# Nanobody substitutions against a peptide-methionine (R)-S-oxide reductase

A loop made largely of glycine, cysteine and threonine offers a binder few large side chains to grip, so recognition has to draw on backbone hydrogen bonds and close fit. That is the problem at this site on the peptide-methionine (R)-S-oxide reductase from Actinomycetota, where such a loop lies beside hydrophobic and charged residues. The binder is a 112-residue nanobody (VHH), and both chains are numbered sequentially, without an antibody numbering scheme. All structures and effects on binding described here are computed, not measured.

Target sequence: MNTTTSGVYRCRACNADLFRSDAKFDSHCGWPSFYQPSDRDNVILREDRGLGTIRTEVLCGTCGSHLGHVFDDAPQTPTGDRYCINSVSLMLDGQD

Starting nanobody: EVQLVESGGGLVQAGGSLRLSCVASGIIISNYNLAWYRQPPGNERDWVATIRGGSTFYADSVKGRFTVSRDNAKNTLYLQMNSLEPEDTATYYCWDINNYIWGQGTLVTVSS

In the starting model, binder N33 (CDR1), T50 (CDR2) and Y37 (framework) hydrogen-bond to the loop backbone at target G61, T62 and C63, respectively. Binder R52 (CDR2) bonds to the backbone of helical target D41. Framework W47, CDR2 F57 and CDR3 W95 and I97 surround the loop, while Y100 (CDR3) covers target strand residues R46 and L59.

## F57Y and W95Q

Modeling suggests that with F57Y and W95Q the binder loses affinity for the target. Binder F57 rests against target T62 and W95 against target G64, and the variant has no reliable placement. Glutamine removes a flat surface suited to lying over glycine, while tyrosine adds a hydroxyl to a nonpolar contact. Either could be responsible, and the starting design stays.

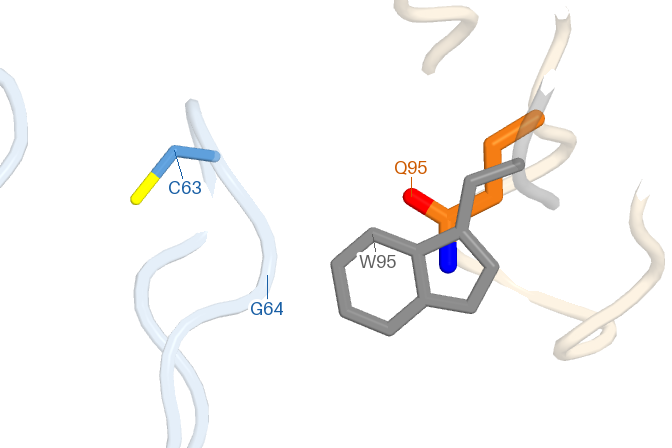
W95Q near target C63 and G64, with the old side chain gray, the new one orange and target residues blue. Throughout, dashed lines are the polar contacts of just the one model drawn; only those that persist from model to model count as bonds in the text.

## N98S and Y100H

Were the binder to take on N98S and Y100H, the predicted result would be weaker binding. In CDR3, N98 only grazes target I44, whereas Y100 lies across target R46 and L59. The variant's position is uncertain. Histidine, smaller and more polar, may cover that patch less well, but its effect cannot be separated from serine's. Neither is kept.

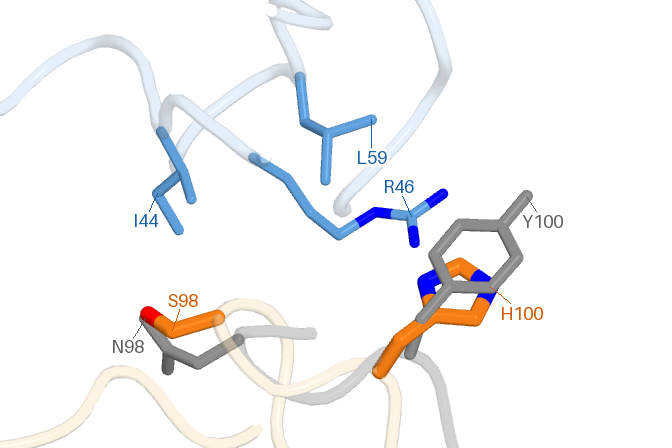
Y100H and N98S beside target I44, R46 and L59.

## N98T

Relative to the best design so far, N98T is predicted to weaken the association, and it is dropped. The model no longer settles on a binding arrangement, which asparagine's faint contact with target I44 does not explain. One possibility is that N98 helps shape CDR3, since asparagine accepts backbone conformations that most residues disfavor.

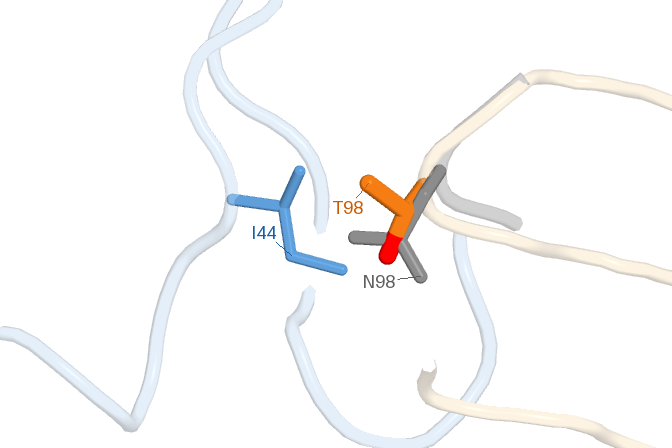
N98T next to target I44.

## T50Q and Y100S

With T50Q and Y100S in place, the binder is expected to underperform the best design so far. Binder T50 both nestles against target T62 and hydrogen-bonds to its backbone. Glutamine may be too long for that spacing, and serine lacks the ring that covers target R46 and L59. No dependable complex emerges, and both are discarded.

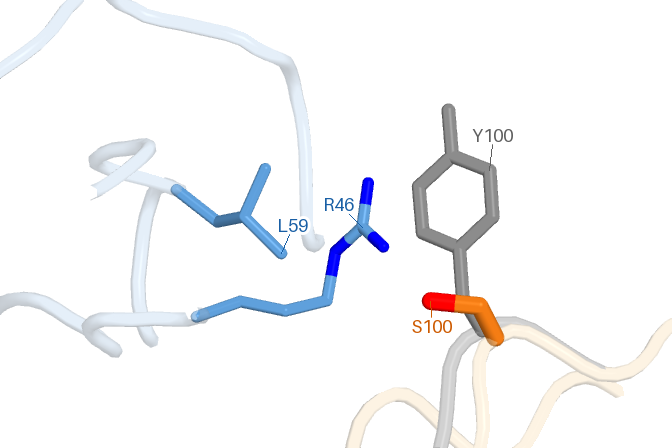
Y100S near target R46 and L59, with the variant overlaid on the earlier design's pose.

## R52P

Modeling suggests that R52P costs the binder affinity. Arginine reaches from CDR2 to the backbone carbonyl of target D41, whereas proline cannot donate a hydrogen bond and may also distort CDR2. The variant cannot be placed with confidence. As the only change, this substitution points directly to the value of R52, which is retained.

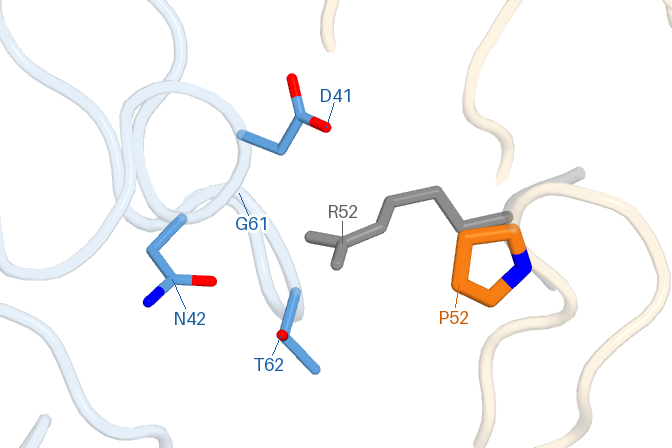
R52P near target D41, N42, G61 and T62, with the variant overlaid on the earlier design's pose.

## T50V and Y100Q

Introducing T50V and Y100Q would, by prediction, reduce binding. Valine has threonine's shape but lacks the hydroxyl that can bond to the backbone of target T62. Glutamine puts a flexible polar chain where a ring meets target R46 and L59. The variant's binding mode is unresolved and the blame cannot be divided, so the starting design remains.

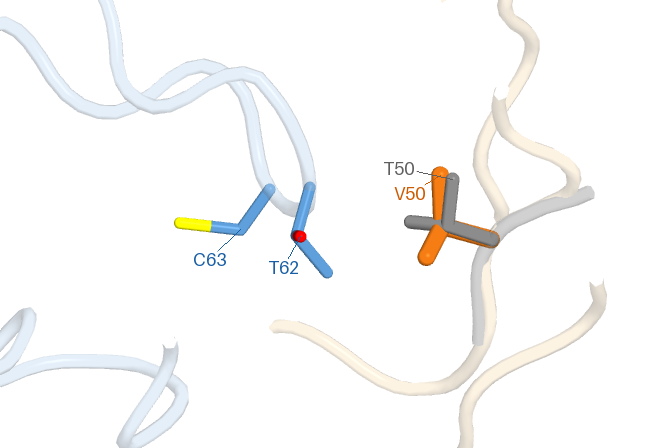
T50V near target T62 and C63, with the variant overlaid on the earlier design's pose.

## I28T and L34M

Relative to the best design so far, I28T and L34M together strengthen the predicted association. Neither CDR1 position touches the target consistently, before or after, so contacts do not explain the gain. The pair may act indirectly, through the shape of the loop that carries binder N33. Both are carried forward.

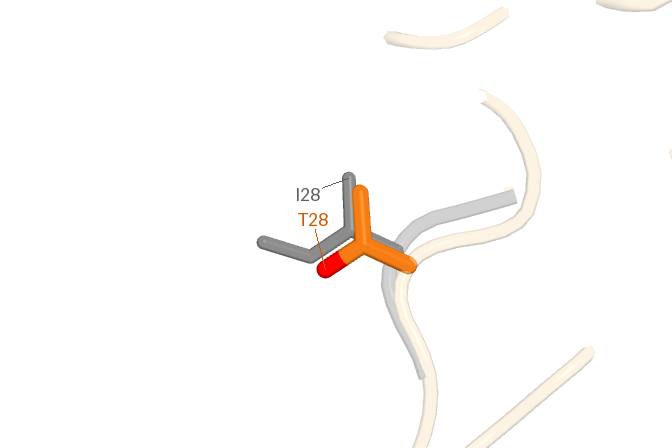
I28T, with the earlier binder overlaid on the new pose and no target residue close enough to draw.

## N33K and I97Y

With N33K and I97Y in place, the binder is predicted to fall far below the best design so far. Binder N33 hydrogen-bonds to the backbone of target G61, and I97 fits against target I44, C63 and G64. Both replacements are larger and could crowd this close approach, with lysine also adding charge. The model finds no convincing fit, and neither is kept.

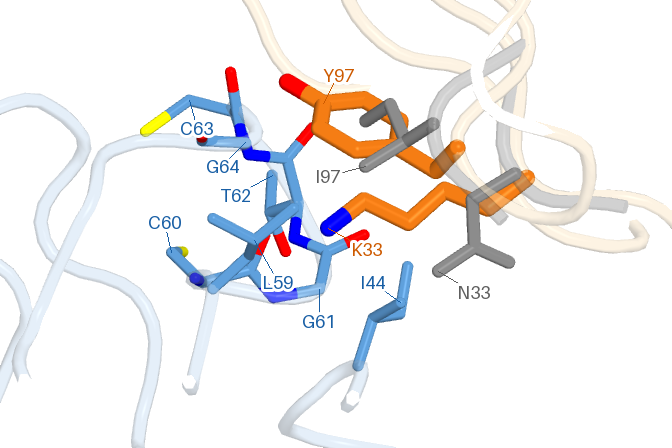
I97Y and N33K near target I44 and L59 through G64, with the variant overlaid on the earlier design's pose.

## Y32N

Modeling suggests that the binder gains affinity with Y32N. Neither tyrosine nor asparagine at this CDR1 position makes a persistent target contact, so the interface offers no direct explanation. An influence on neighboring binder N33 is plausible but unproven. Y32N joins T28 and M34 in the best design so far.

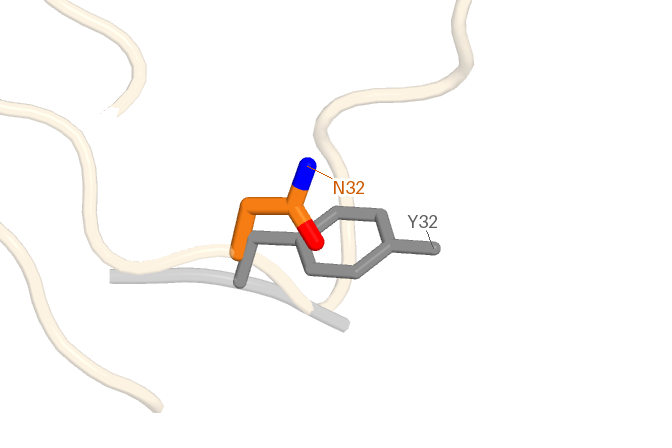
Y32N, with no target residue near enough to be shown.

## N33H and W95L

Were the binder to take on N33H and W95L, the expected result would be improved binding. H33 keeps asparagine's hydrogen bond to the target G61 backbone and its contact with target I44, and also presses against target D41 and G61. L95 gives up tryptophan's contact with target G64 and only brushes target C63, while binder Y37 now leans on that cysteine.

Histidine may suit the spot by combining a hydrogen bond donor with a flat ring, and the smaller leucine may let Y37 settle closer. Neither can be credited alone, and both are carried forward.

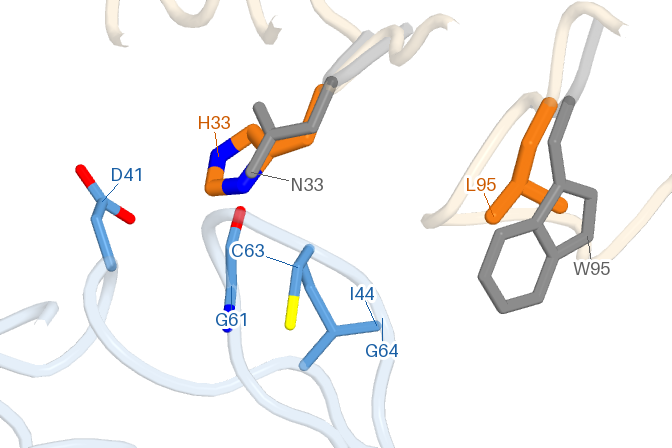
N33H and W95L among target D41, I44, G61, C63 and G64.

## R52A and F57V

Relative to the best design so far, R52A and F57V weaken the computed association. By this stage binder R52 hydrogen-bonds to target N42 and T62 as well as the D41 backbone, and alanine keeps none of these contacts. V57 still touches target T62, as phenylalanine does. Losing arginine is therefore the likelier cause, consistent with R52P, though valine may contribute. Both are dropped.

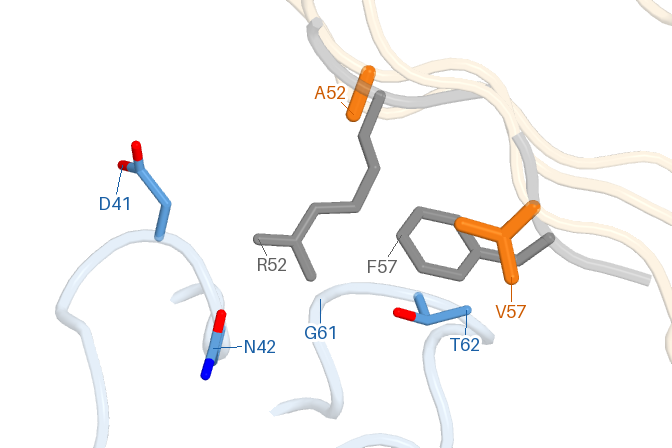
R52A and F57V near target D41, N42, G61 and T62.

## R52N and F57L

With R52N and F57L in place, the binder is expected to underperform the best design so far by a wide margin. Asparagine is polar but probably too short to bridge target D41, N42 and T62, and leucine removes the ring beside target T62. The variant has no trustworthy placement and is set aside. The contacts do not explain why the predicted loss exceeds that of the alanine and valine pair.

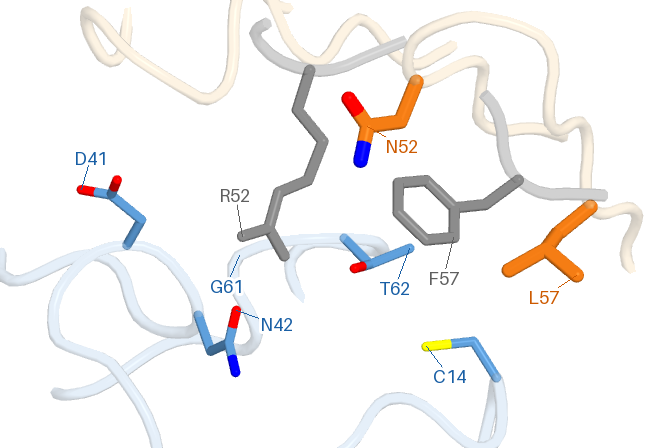
R52N and F57L near target C14, D41, N42, G61 and T62.

## L95I and Y100D

Modeling suggests that with L95I and Y100D the binder loses a great deal of affinity. D100 still touches target R46 and forms a salt bridge with it, but loses tyrosine's contact with target L59. I95 makes no lasting target contact, and binder Y37 no longer leans on target C63. The new charge pair apparently cannot offset the lost packing at these places, and neither substitution is kept.

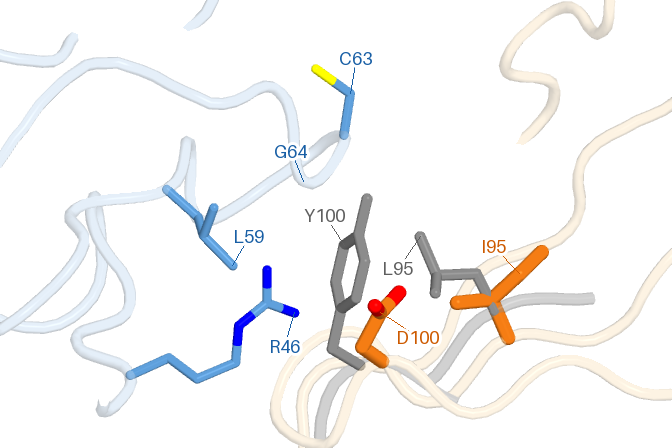
Y100D and L95I beside target R46, L59, C63 and G64.

## T50Q and N98V

Adopting T50Q and N98V would bring a large predicted loss of binding. Glutamine again replaces the short side chain fitted against target T62, and valine replaces the asparagine that skims target I44. No clear binding arrangement results. Valine branches near the backbone like the threonine tried at 98 and may similarly disturb CDR3, but either substitution could be at fault. Both are discarded.

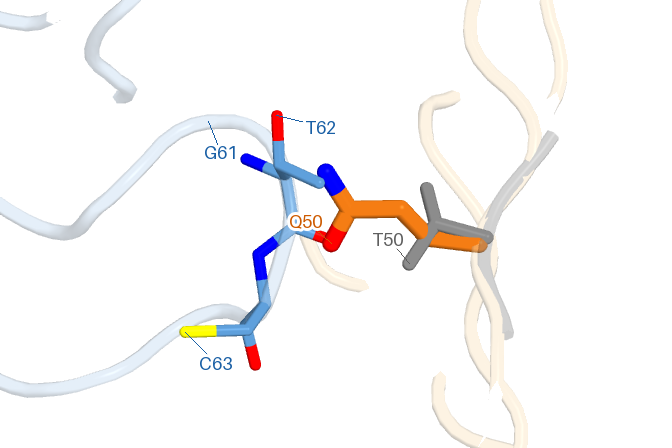
T50Q near target G61, T62 and C63, with the variant overlaid on the earlier design's pose.

## H33D

Relative to the best design so far, H33D is predicted to weaken the association sharply, and the variant's placement is uncertain. Histidine lies against target D41, I44 and G61 and bonds to the G61 backbone. Aspartate has no ring, its charged side chain cannot donate to a carbonyl, and target D41 may repel it. H33 stays.

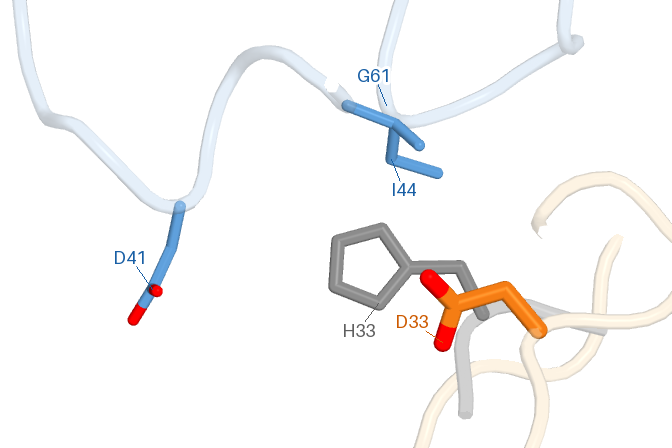
H33D facing target D41, I44 and G61.

## T50V and I97N

With T50V and I97N in place, the binder is expected to do far worse than the best design so far. Binder I97 now fits against target I44, T62, C63 and G64, and asparagine would put a polar amide in that hydrophobic contact. Valine again removes the hydroxyl facing target T62. Either could explain why no firm pose appears, and neither is retained.

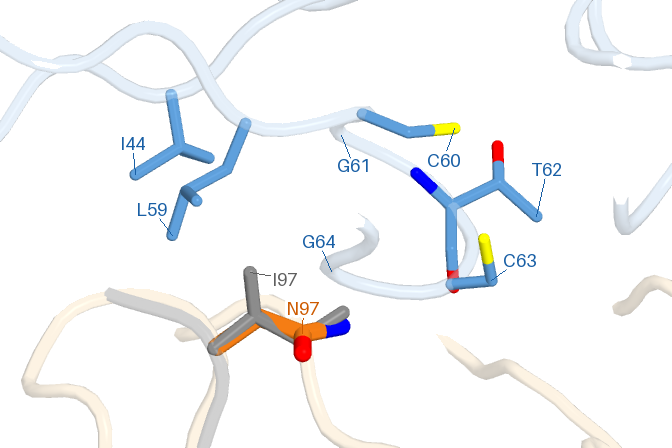
I97N near target I44 and L59 through G64, with the variant overlaid on the earlier design's pose.

## F57H and I97R

Modeling suggests that F57H and I97R together cost the binder much of its affinity. Histidine makes the ring beside target T62 more polar, while arginine brings length and charge to isoleucine's snug place between target I44 and the loop. The model cannot position the variant reliably, and the effects are inseparable. Both are dropped.

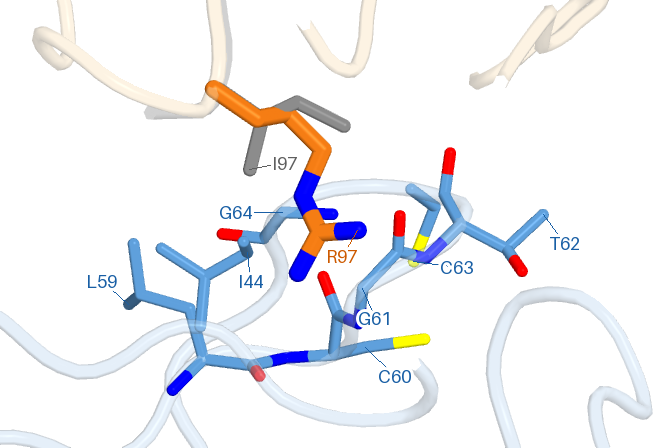
I97R near target I44 and L59 through G64, with the variant overlaid on the earlier design's pose.

## The resulting design

The best design overall carries I28T, Y32N, N33H, L34M and W95L. It is predicted to bind far better than the starting nanobody, and its interface is modeled with confidence.

Final nanobody: EVQLVESGGGLVQAGGSLRLSCVASGITISNNHMAWYRQPPGNERDWVATIRGGSTFYADSVKGRFTVSRDNAKNTLYLQMNSLEPEDTATYYCLDINNYIWGQGTLVTVSS

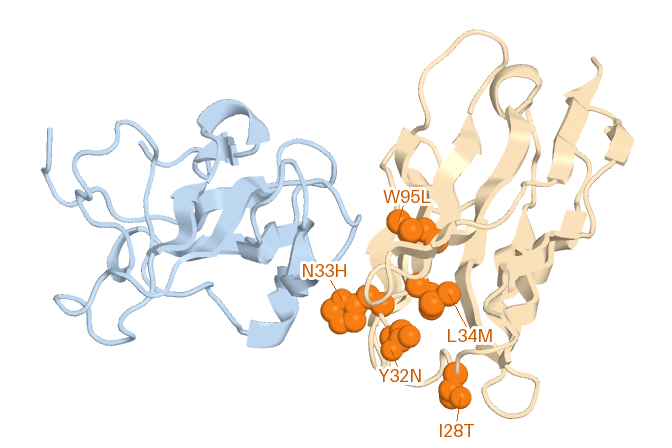
The final complex, with the target pale blue, the binder pale orange and side chains that differ from the start as orange spheres.

## What this target wants from a binder

The predictions favor hydrogen bonds to the target backbone, surrounded by close packing. Binder 33 suits a neutral donor, here histidine, facing target G61. Position 50 suits a short hydroxyl-bearing side chain against target T62, and 52 a long donor, arginine, reaching target D41, N42 and T62. Framework Y37 and W47, never varied, hold target C63, with W47 also covering target C14 and T62.

The favored packing comes from phenylalanine at binder 57, compact hydrophobic isoleucine at 97 and tyrosine at 100 across target R46 and L59. These preferences, like that for T50, rest on paired substitutions and are less certain. Leucine at 95 accompanies a predicted gain, while glutamine and isoleucine accompany losses. Positions with little or no contact also count, as the models favor N98, N32 and the T28 and M34 pair.

The predictions argue against charge at binder 33, shortening R52, bulky or polar residues at 97, and trading the ring at 100 for a small polar side chain, even one that forms a salt bridge.